# Shaping a minibinder against the toxin Doc

Target, the toxin Doc: MTHYLTLPEVLNLAERLRTSEVRDYGLLDSALARPQSSVFGQDAYPDIWEKAAALMESLARNHGLVDGNKRIAWYATWVFLHMNGHPLDAAFDVDEAERFVLDVCQGALDVPKIAAQLPKFAR

Starting binder, 68 residues: MKKEEFARILSENGLEFSDEELSKIEALIGEEGLSKIVEHIERRRAEGKSVDDMFFLMLINIIDEADQ

In silico complex, binder last:
Amino acid sequence: MTHYLTLPEVLNLAERLRTSEVRDYGLLDSALARPQSSVFGQDAYPDIWEKAAALMESLARNHGLVDGNKRIAWYATWVFLHMNGHPLDAAFDVDEAERFVLDVCQGALDVPKIAAQLPKFAR
Amino acid sequence: MKKEEFARILSENGLEFSDEELSKIEALIGEEGLSKIVEHIERRRAEGKSVDDMFFLMLINIIDEADQ
Repeated sequence: MTHYLTLPEVLNLAERLRTSEVRDYGLLDSALARPQSSVFGQDAYPDIWEKAAALMESLARNHGLVDGNKRIAWYATWVFLHMNGHPLDAAFDVDEAERFVLDVCQGALDVPKIAAQLPKFAR
Repeated sequence: MKKEEFARILSENGLEFSDEELSKIEALIGEEGLSKIVEHIERRRAEGKSVDDMFFLMLINIIDEADQ
């Protein structure tokens, strides 16, 4: 069973990241719902890495926060994967992660490409 | 590197953490780990690159792992 982040949980994460000012609660909620979405009665993102990628892309690009959308995109994804038994390395390569996160924020990577890259940060 | 020196260097780069948080980081990665992070920060600064969100996020992730 997949454990999904709720709006109260992601707001607590944003507060921990010191970036809790919300621009649009609906956009945050939409980003949190995306990993659970279905298309024609089937899971739109059946694989845990695709679910994480959909979450990350939506948080990074929906701009639900006034500031810190890059921060929440990484951190919420890290928490999501840990909750679901796929811990990422806490001491990840900062240079590689920065390039990856910026690519996600800029729309240079789609969900399949994000999903392919996330396991490279796995413990 | 000692925790107090590490904290000063983080603060100089806009990365503020409480003493409790810094103690958790040190407990997980040790003095050698603290030195490696500072070396990385110094290398990026020498290359004209910003010390930005990803160092902050790495430190937050380390604190969370220490809390497990």

The site on Doc combines a hydrophobic surface, including Trp74, Tyr75, Phe92 and Val94, with basic Arg16, Arg71 and Arg123 and acidic Asp95 and Glu98. The binder meets it mainly through helix 4, assisted by helix 3. All structures and outcomes here are computed, not measured. Each candidate mutates the reference, the best binder so far, and is compared with it.

## The face of helix 4

Candidate 1 combines M54F, L57N, M58S and N61V. The original residues lie against Doc's Trp74, Trp78, Phe92 and their neighbors. With these mutations in place, predicted binding falls sharply, and no reliable pose emerges. Replacing Leu57 and Met58 with small polar residues plausibly strips away hydrophobic packing, though no mutation is isolated.

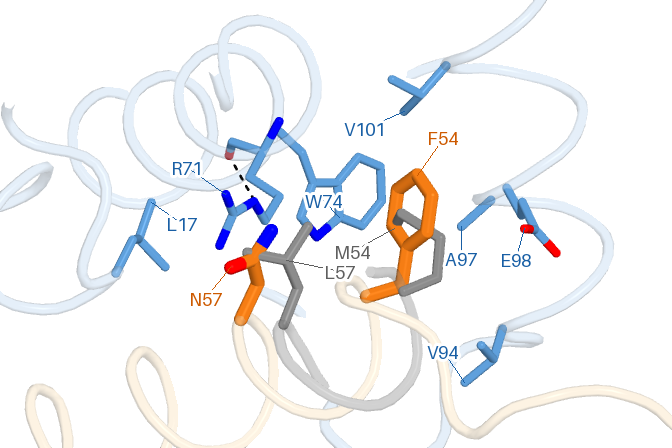
M54F and L57N near Doc's Leu17, Trp74 and Val94, with old side chains gray, new ones orange and target residues blue. These views use one predicted model apiece and draw its polar contacts as dashes; the text goes by what most predictions agree on, which may be fewer bonds.

Candidate 2 carries H40Q and F56Y. His40, in helix 3, hydrogen-bonds to Doc's Asp95, while Phe56 rests against Doc's Leu17, Arg18 and Arg71. Predicted engagement intensifies, making this the reference. Gln40 now bonds to the target backbone at Val94, and Tyr56 to Arg18 and the backbone of Arg16. Either may help, since tyrosine keeps the ring and both side chains can satisfy exposed backbone groups.

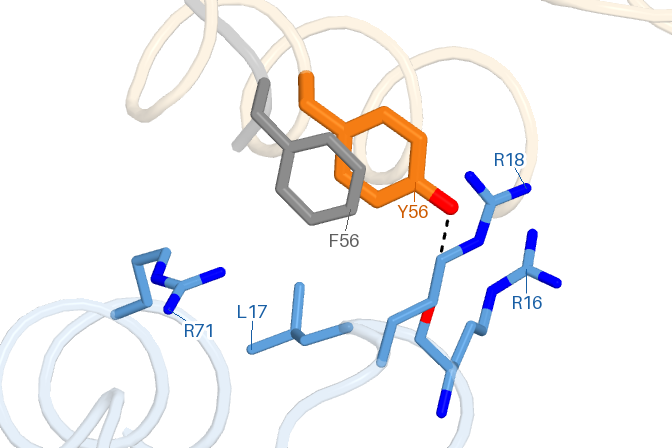
F56Y beside Doc's Arg16, Leu17 and Arg18.

Candidate 3 makes M58T and E65R. Met58 covers Doc's Ala91 and Phe92, and Glu65 forms a salt bridge with its Arg123. Against the reference, this is predicted to be a much poorer binder. Thr58 no longer reaches Ala91, and Arg65, despite a new bond to Doc's Leu88 backbone, brings positive charge beside Arg123. Lost packing and repulsion probably both contribute.

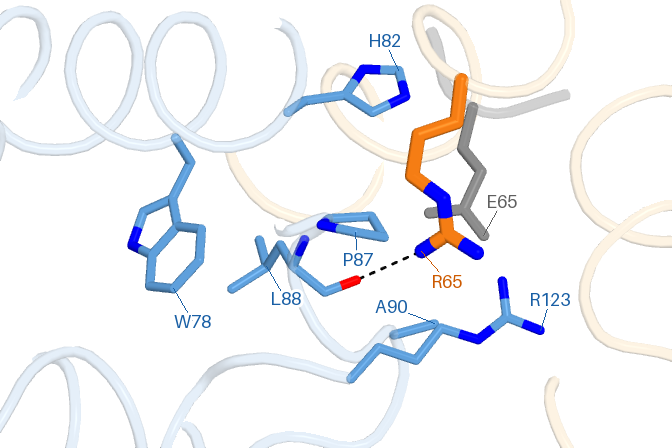
E65R near Doc's His82, Leu88 and Arg123.

Candidate 4 joins R44M, F55R, I60S and E65A. Arg44 pairs with Doc's Asp95 and Glu98, and Glu65 with its Arg123; Phe55 and Ile60 contact its Val94 and Tyr75, respectively. The prediction classes this mutant as strongly affinity-reducing, with no dependable pose. Removing salt bridges and hydrophobic side chains together may leave too little to anchor the binder.

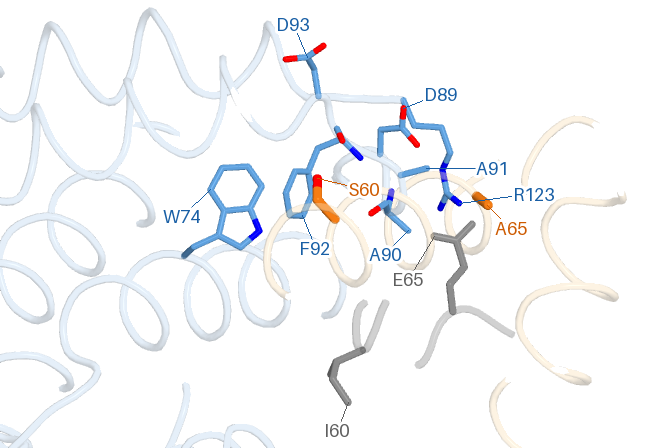
I60S and E65A, laid onto the reference pose, with Doc's Trp74, Ala90 and Arg123.

Candidate 5 pairs K49Y with D64Q. Lys49, in a loop, only grazes Doc's Asp95, whereas Asp64 forms a salt bridge with its Arg16 and a hydrogen bond with its Tyr75. Modelled binding drops steeply, and the binder cannot be placed with confidence. Neutralizing Asp64 is the likelier cause, although Tyr49 may share the blame.

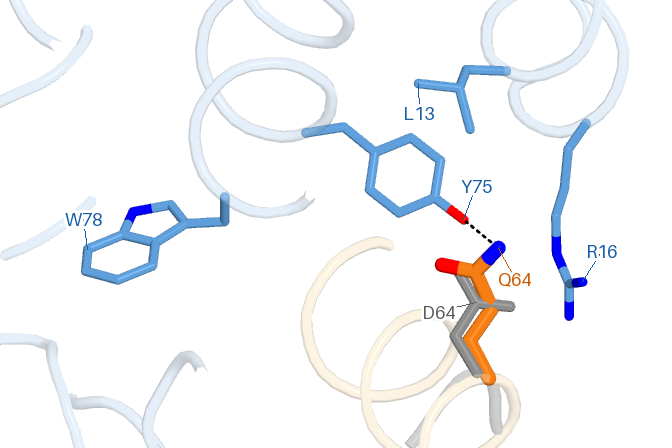
D64Q near Doc's Arg16, Tyr75 and Trp78.

Candidate 6 makes one mutation, N61Y, where asparagine touches Doc's Trp78 and Ala90. Predicted engagement strengthens, and this becomes the reference. Tyr61 nestles among Doc's Tyr75, Trp78, His82 and Leu88, hydrogen-bonding to His82 and the Leu88 backbone. A ring with a polar tip appears well suited to this partly aromatic, partly polar patch.

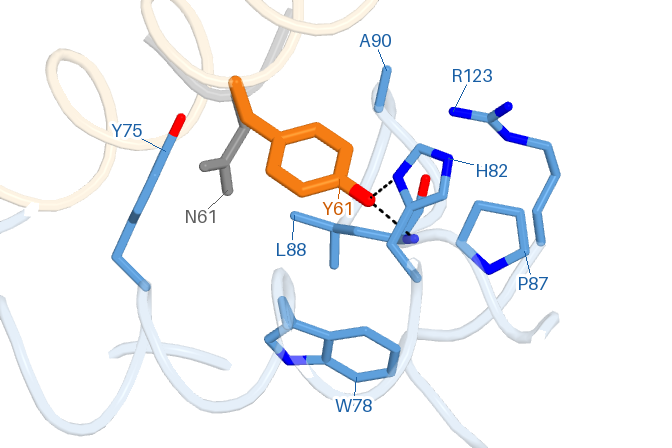
N61Y among Doc's Tyr75, Trp78, His82 and Leu88.

## Helices 2 and 3 and the charged margins

Candidate 7 combines R43N, K49R, D53Q and M58F. In the reference, Arg43 and Lys49 pair with Doc's Asp95, Asp53 pairs with its Lys70 and Arg71, and Met58 lies on its Phe92. These mutations are predicted to leave a far poorer binder, without a credible pose. Lost charge pairing or a rigid ring at position 58 could be responsible.

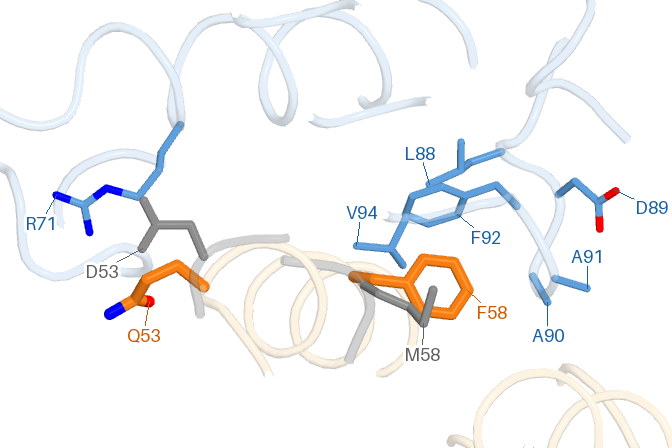
M58F and D53Q with Doc's Arg71, Ala91 and Phe92.

Candidate 8 introduces S35D in helix 3, where serine makes no lasting contact with Doc. The mutant is classed as roughly neutral for predicted affinity and is not kept. Aspartate also finds no partner, so its charge probably matters little.

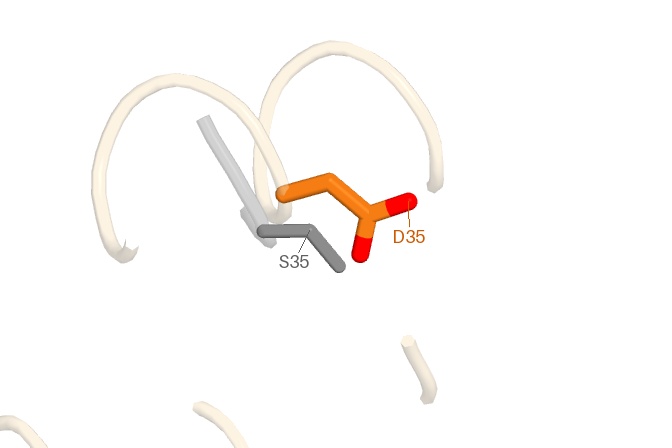
S35D, with no target residue near enough to draw.

Candidate 9 makes D19E in helix 2, where aspartate has no steady target contact. Computed binding stays about level, and the reference stands. Glutamate keeps the charge and likewise remains clear of Doc.

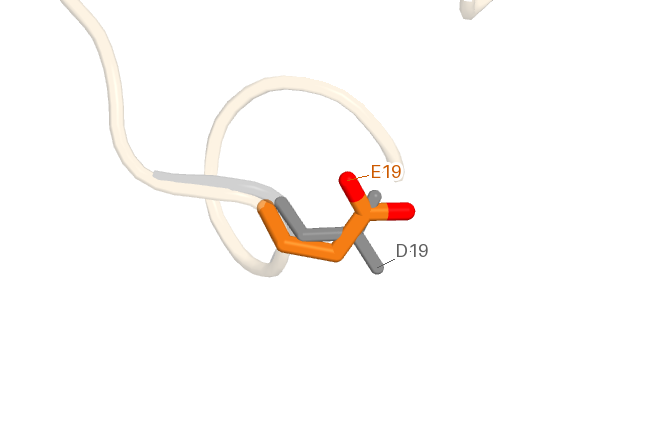
D19E, with no target residue within drawing range.

## The aromatic patch and the surface around Doc's Val94

Candidate 10 carries I60V and Y61F. Ile60 touches Doc's Arg16 and Tyr75, while Tyr61 hydrogen-bonds to its His82 and Leu88. Predicted engagement wanes markedly. Phe61 keeps much of the packing but neither bond, and Val60 loses Arg16. A large ring here may need its hydroxyl to be worthwhile, but the shorter Val60 could also explain the decline.

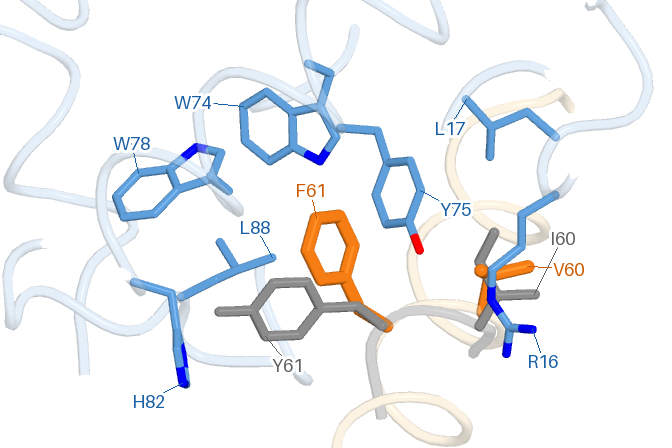
Y61F and I60V near Doc's Arg16, Tyr75, His82 and Leu88.

Candidate 11 makes Q40F and F55Y. Gln40 bonds to Doc's backbone at Phe92 and Val94, and Phe55 leans on Val94. The model predicts a much poorer binder than the reference and settles on no pose. Phe40 cannot supply those hydrogen bonds, and Tyr55 may bring a hydroxyl into unsuitable, nonpolar surroundings.

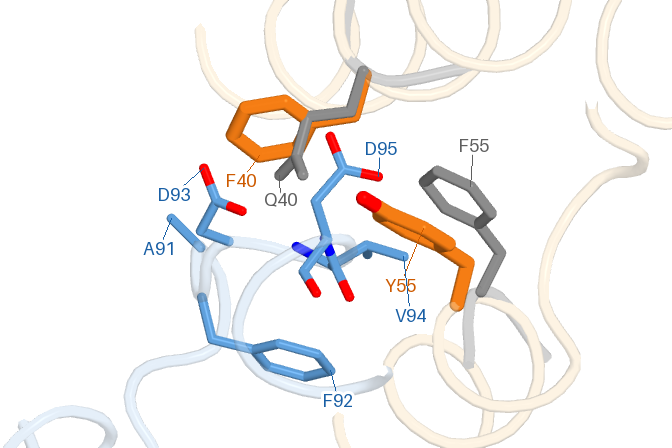
Q40F and F55Y, laid onto the reference pose, near Doc's Phe92, Val94 and Asp95.

Candidate 12 joins R43K, D53Q, F55S and I60P. Arg43 pairs with Doc's Asp93 and Asp95, and Asp53 with its Lys70 and Arg71; Phe55 and Ile60 pack against its Val94 and Tyr75. This mutant is predicted to be strongly affinity-reducing. The pose shifts, Lys43 retains only Asp95, Gln53 loses the salt bridges, and Ser55 and Pro60 disengage. Proline, lacking a backbone NH, may also distort helix 4.

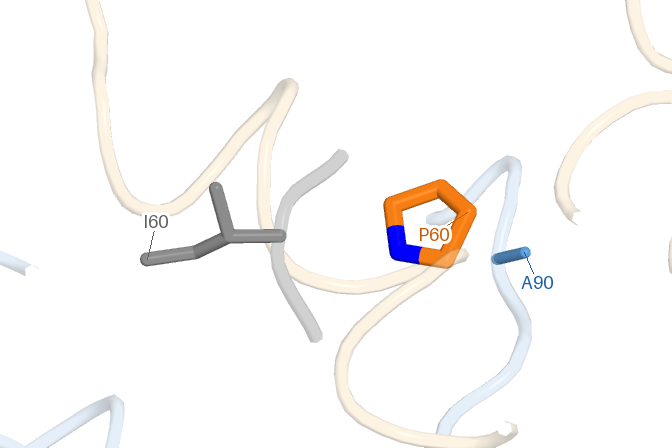
I60P near Doc's Ala90, with the old binder laid onto the new pose.

## Binder position 54 and its neighbors

Candidate 13 combines E47A, D52H, M54F and Y61N. Glu47 and Asp52 sit near like charges, Doc's Asp95 and Glu98. Met54 occupies the pocket lined by Doc's Trp74, Phe92, Val94 and Ala97, and Tyr61 lies in the aromatic patch. With these mutations, predicted binding rises, giving a new reference.

Ala47 and His52 make no steady contacts, while Phe54 extends the packing to Doc's Val101. Relieved repulsion and a fuller pocket probably outweigh the return to Asn61, which touches only Doc's Leu88. Phe54 also appeared in candidate 1, suggesting that its companions caused that loss.

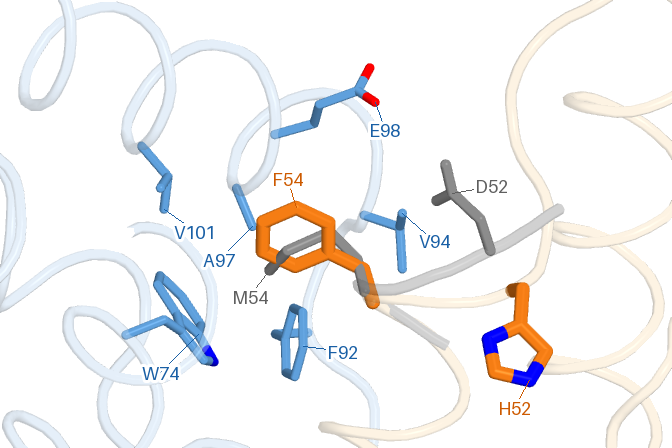
M54F and D52H near Doc's Trp74, Phe92, Glu98 and Val101.

Candidate 14 carries D53W, F54V, D64W and E65D. Asp53 touches Doc's Arg71, Phe54 fills the pocket, and Asp64 and Glu65 pair with Doc's Arg16 and Arg123. Modelled engagement weakens greatly. Both tryptophans find new contacts and Asp65 keeps its salt bridge, but Val54 reaches only Doc's Val94 and Glu98, and Trp64 gives up Arg16. The added surface apparently cannot compensate.

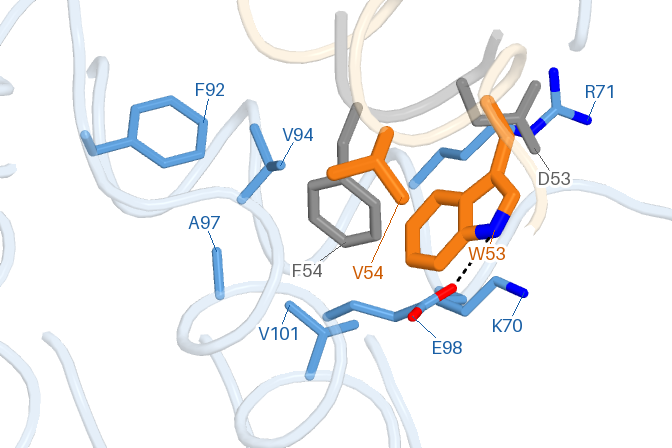
F54V and D53W near Doc's Lys70, Val94 and Glu98.

Candidate 15 makes F54E, I60W, I62L and E65M. Phe54 is in the pocket, while Ile60, Ile62 and Glu65 meet Doc's Tyr75, Ala90 and Arg123, respectively. The result is predicted to be a far poorer binder. Trp60 and Leu62 preserve their packing, but Met65 forfeits the salt bridge. Glu54 loses most pocket contacts and approaches Doc's Glu98, probably the costliest change.

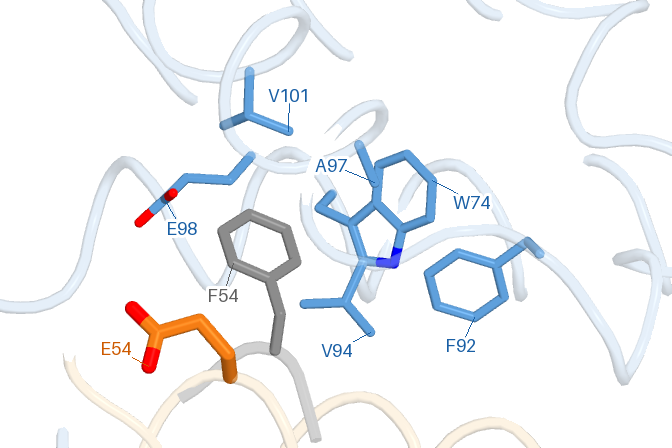
F54E near Doc's Trp74, Val94 and Glu98.

Candidate 16 joins Q40L, R44V, F54L and F55I. Gln40 bonds to Doc's backbone, Arg44 pairs with its Asp95 and Glu98, and both phenylalanines contact its Val94. The prediction marks this mutant as strongly affinity-reducing, with no trustworthy pose. Aliphatic side chains presumably cannot replace the polar anchors and aromatic bulk together.

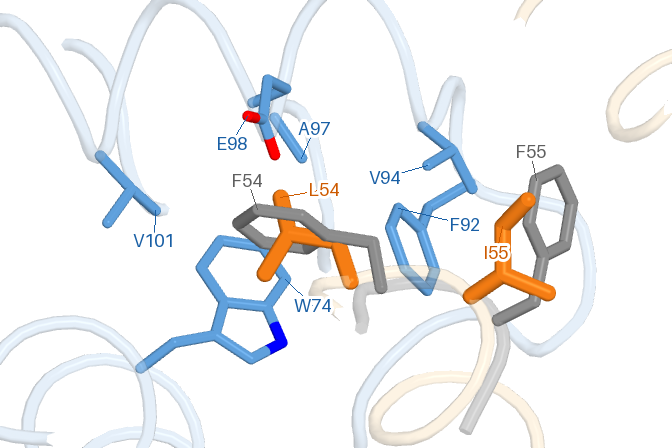
F54L and F55I near Doc's Trp74, Phe92 and Val94.

## What Doc wants from a binder

The best design is candidate 13, which carries H40Q, E47A, D52H, M54F and F56Y. It has a confidently modelled interface and is predicted to bind far better than the starting binder.

Its sequence: MKKEEFARILSENGLEFSDEELSKIEALIGEEGLSKIVEQIERRRAAGKSVHDFFYLMLINIIDEADQ

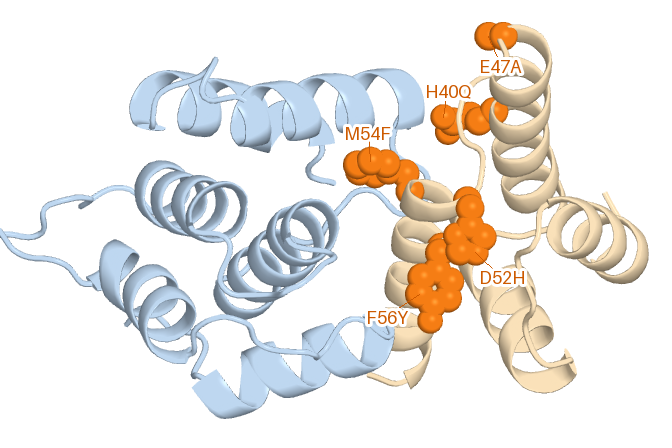
The final complex, with Doc pale blue, the binder pale orange and side chains that differ from the start as orange spheres.

The predictions favor a hydrophobic face on binder helix 4: Phe54 filling the pocket, supported by Phe55, Leu57, Met58 and Ile60. Around it, they favor Gln40 and Tyr56 bonding to Doc's backbone. Position 61 accepts asparagine, although tyrosine is the only isolated improvement and remains untested in the final background.

Charges should complement the target, with binder Arg43, Arg44 and Lys49 facing Doc's acidic rim, and binder Asp64 and Glu65 facing Doc's Arg16 and Arg123. Because most mutations came in groups, these individual preferences are inferences. The predictions argue against small or acidic residues at position 54, unpaired acids near Doc's Asp95 and Glu98, positive charge near its Arg123, proline within helix 4, and trading polar anchors for hydrophobic bulk.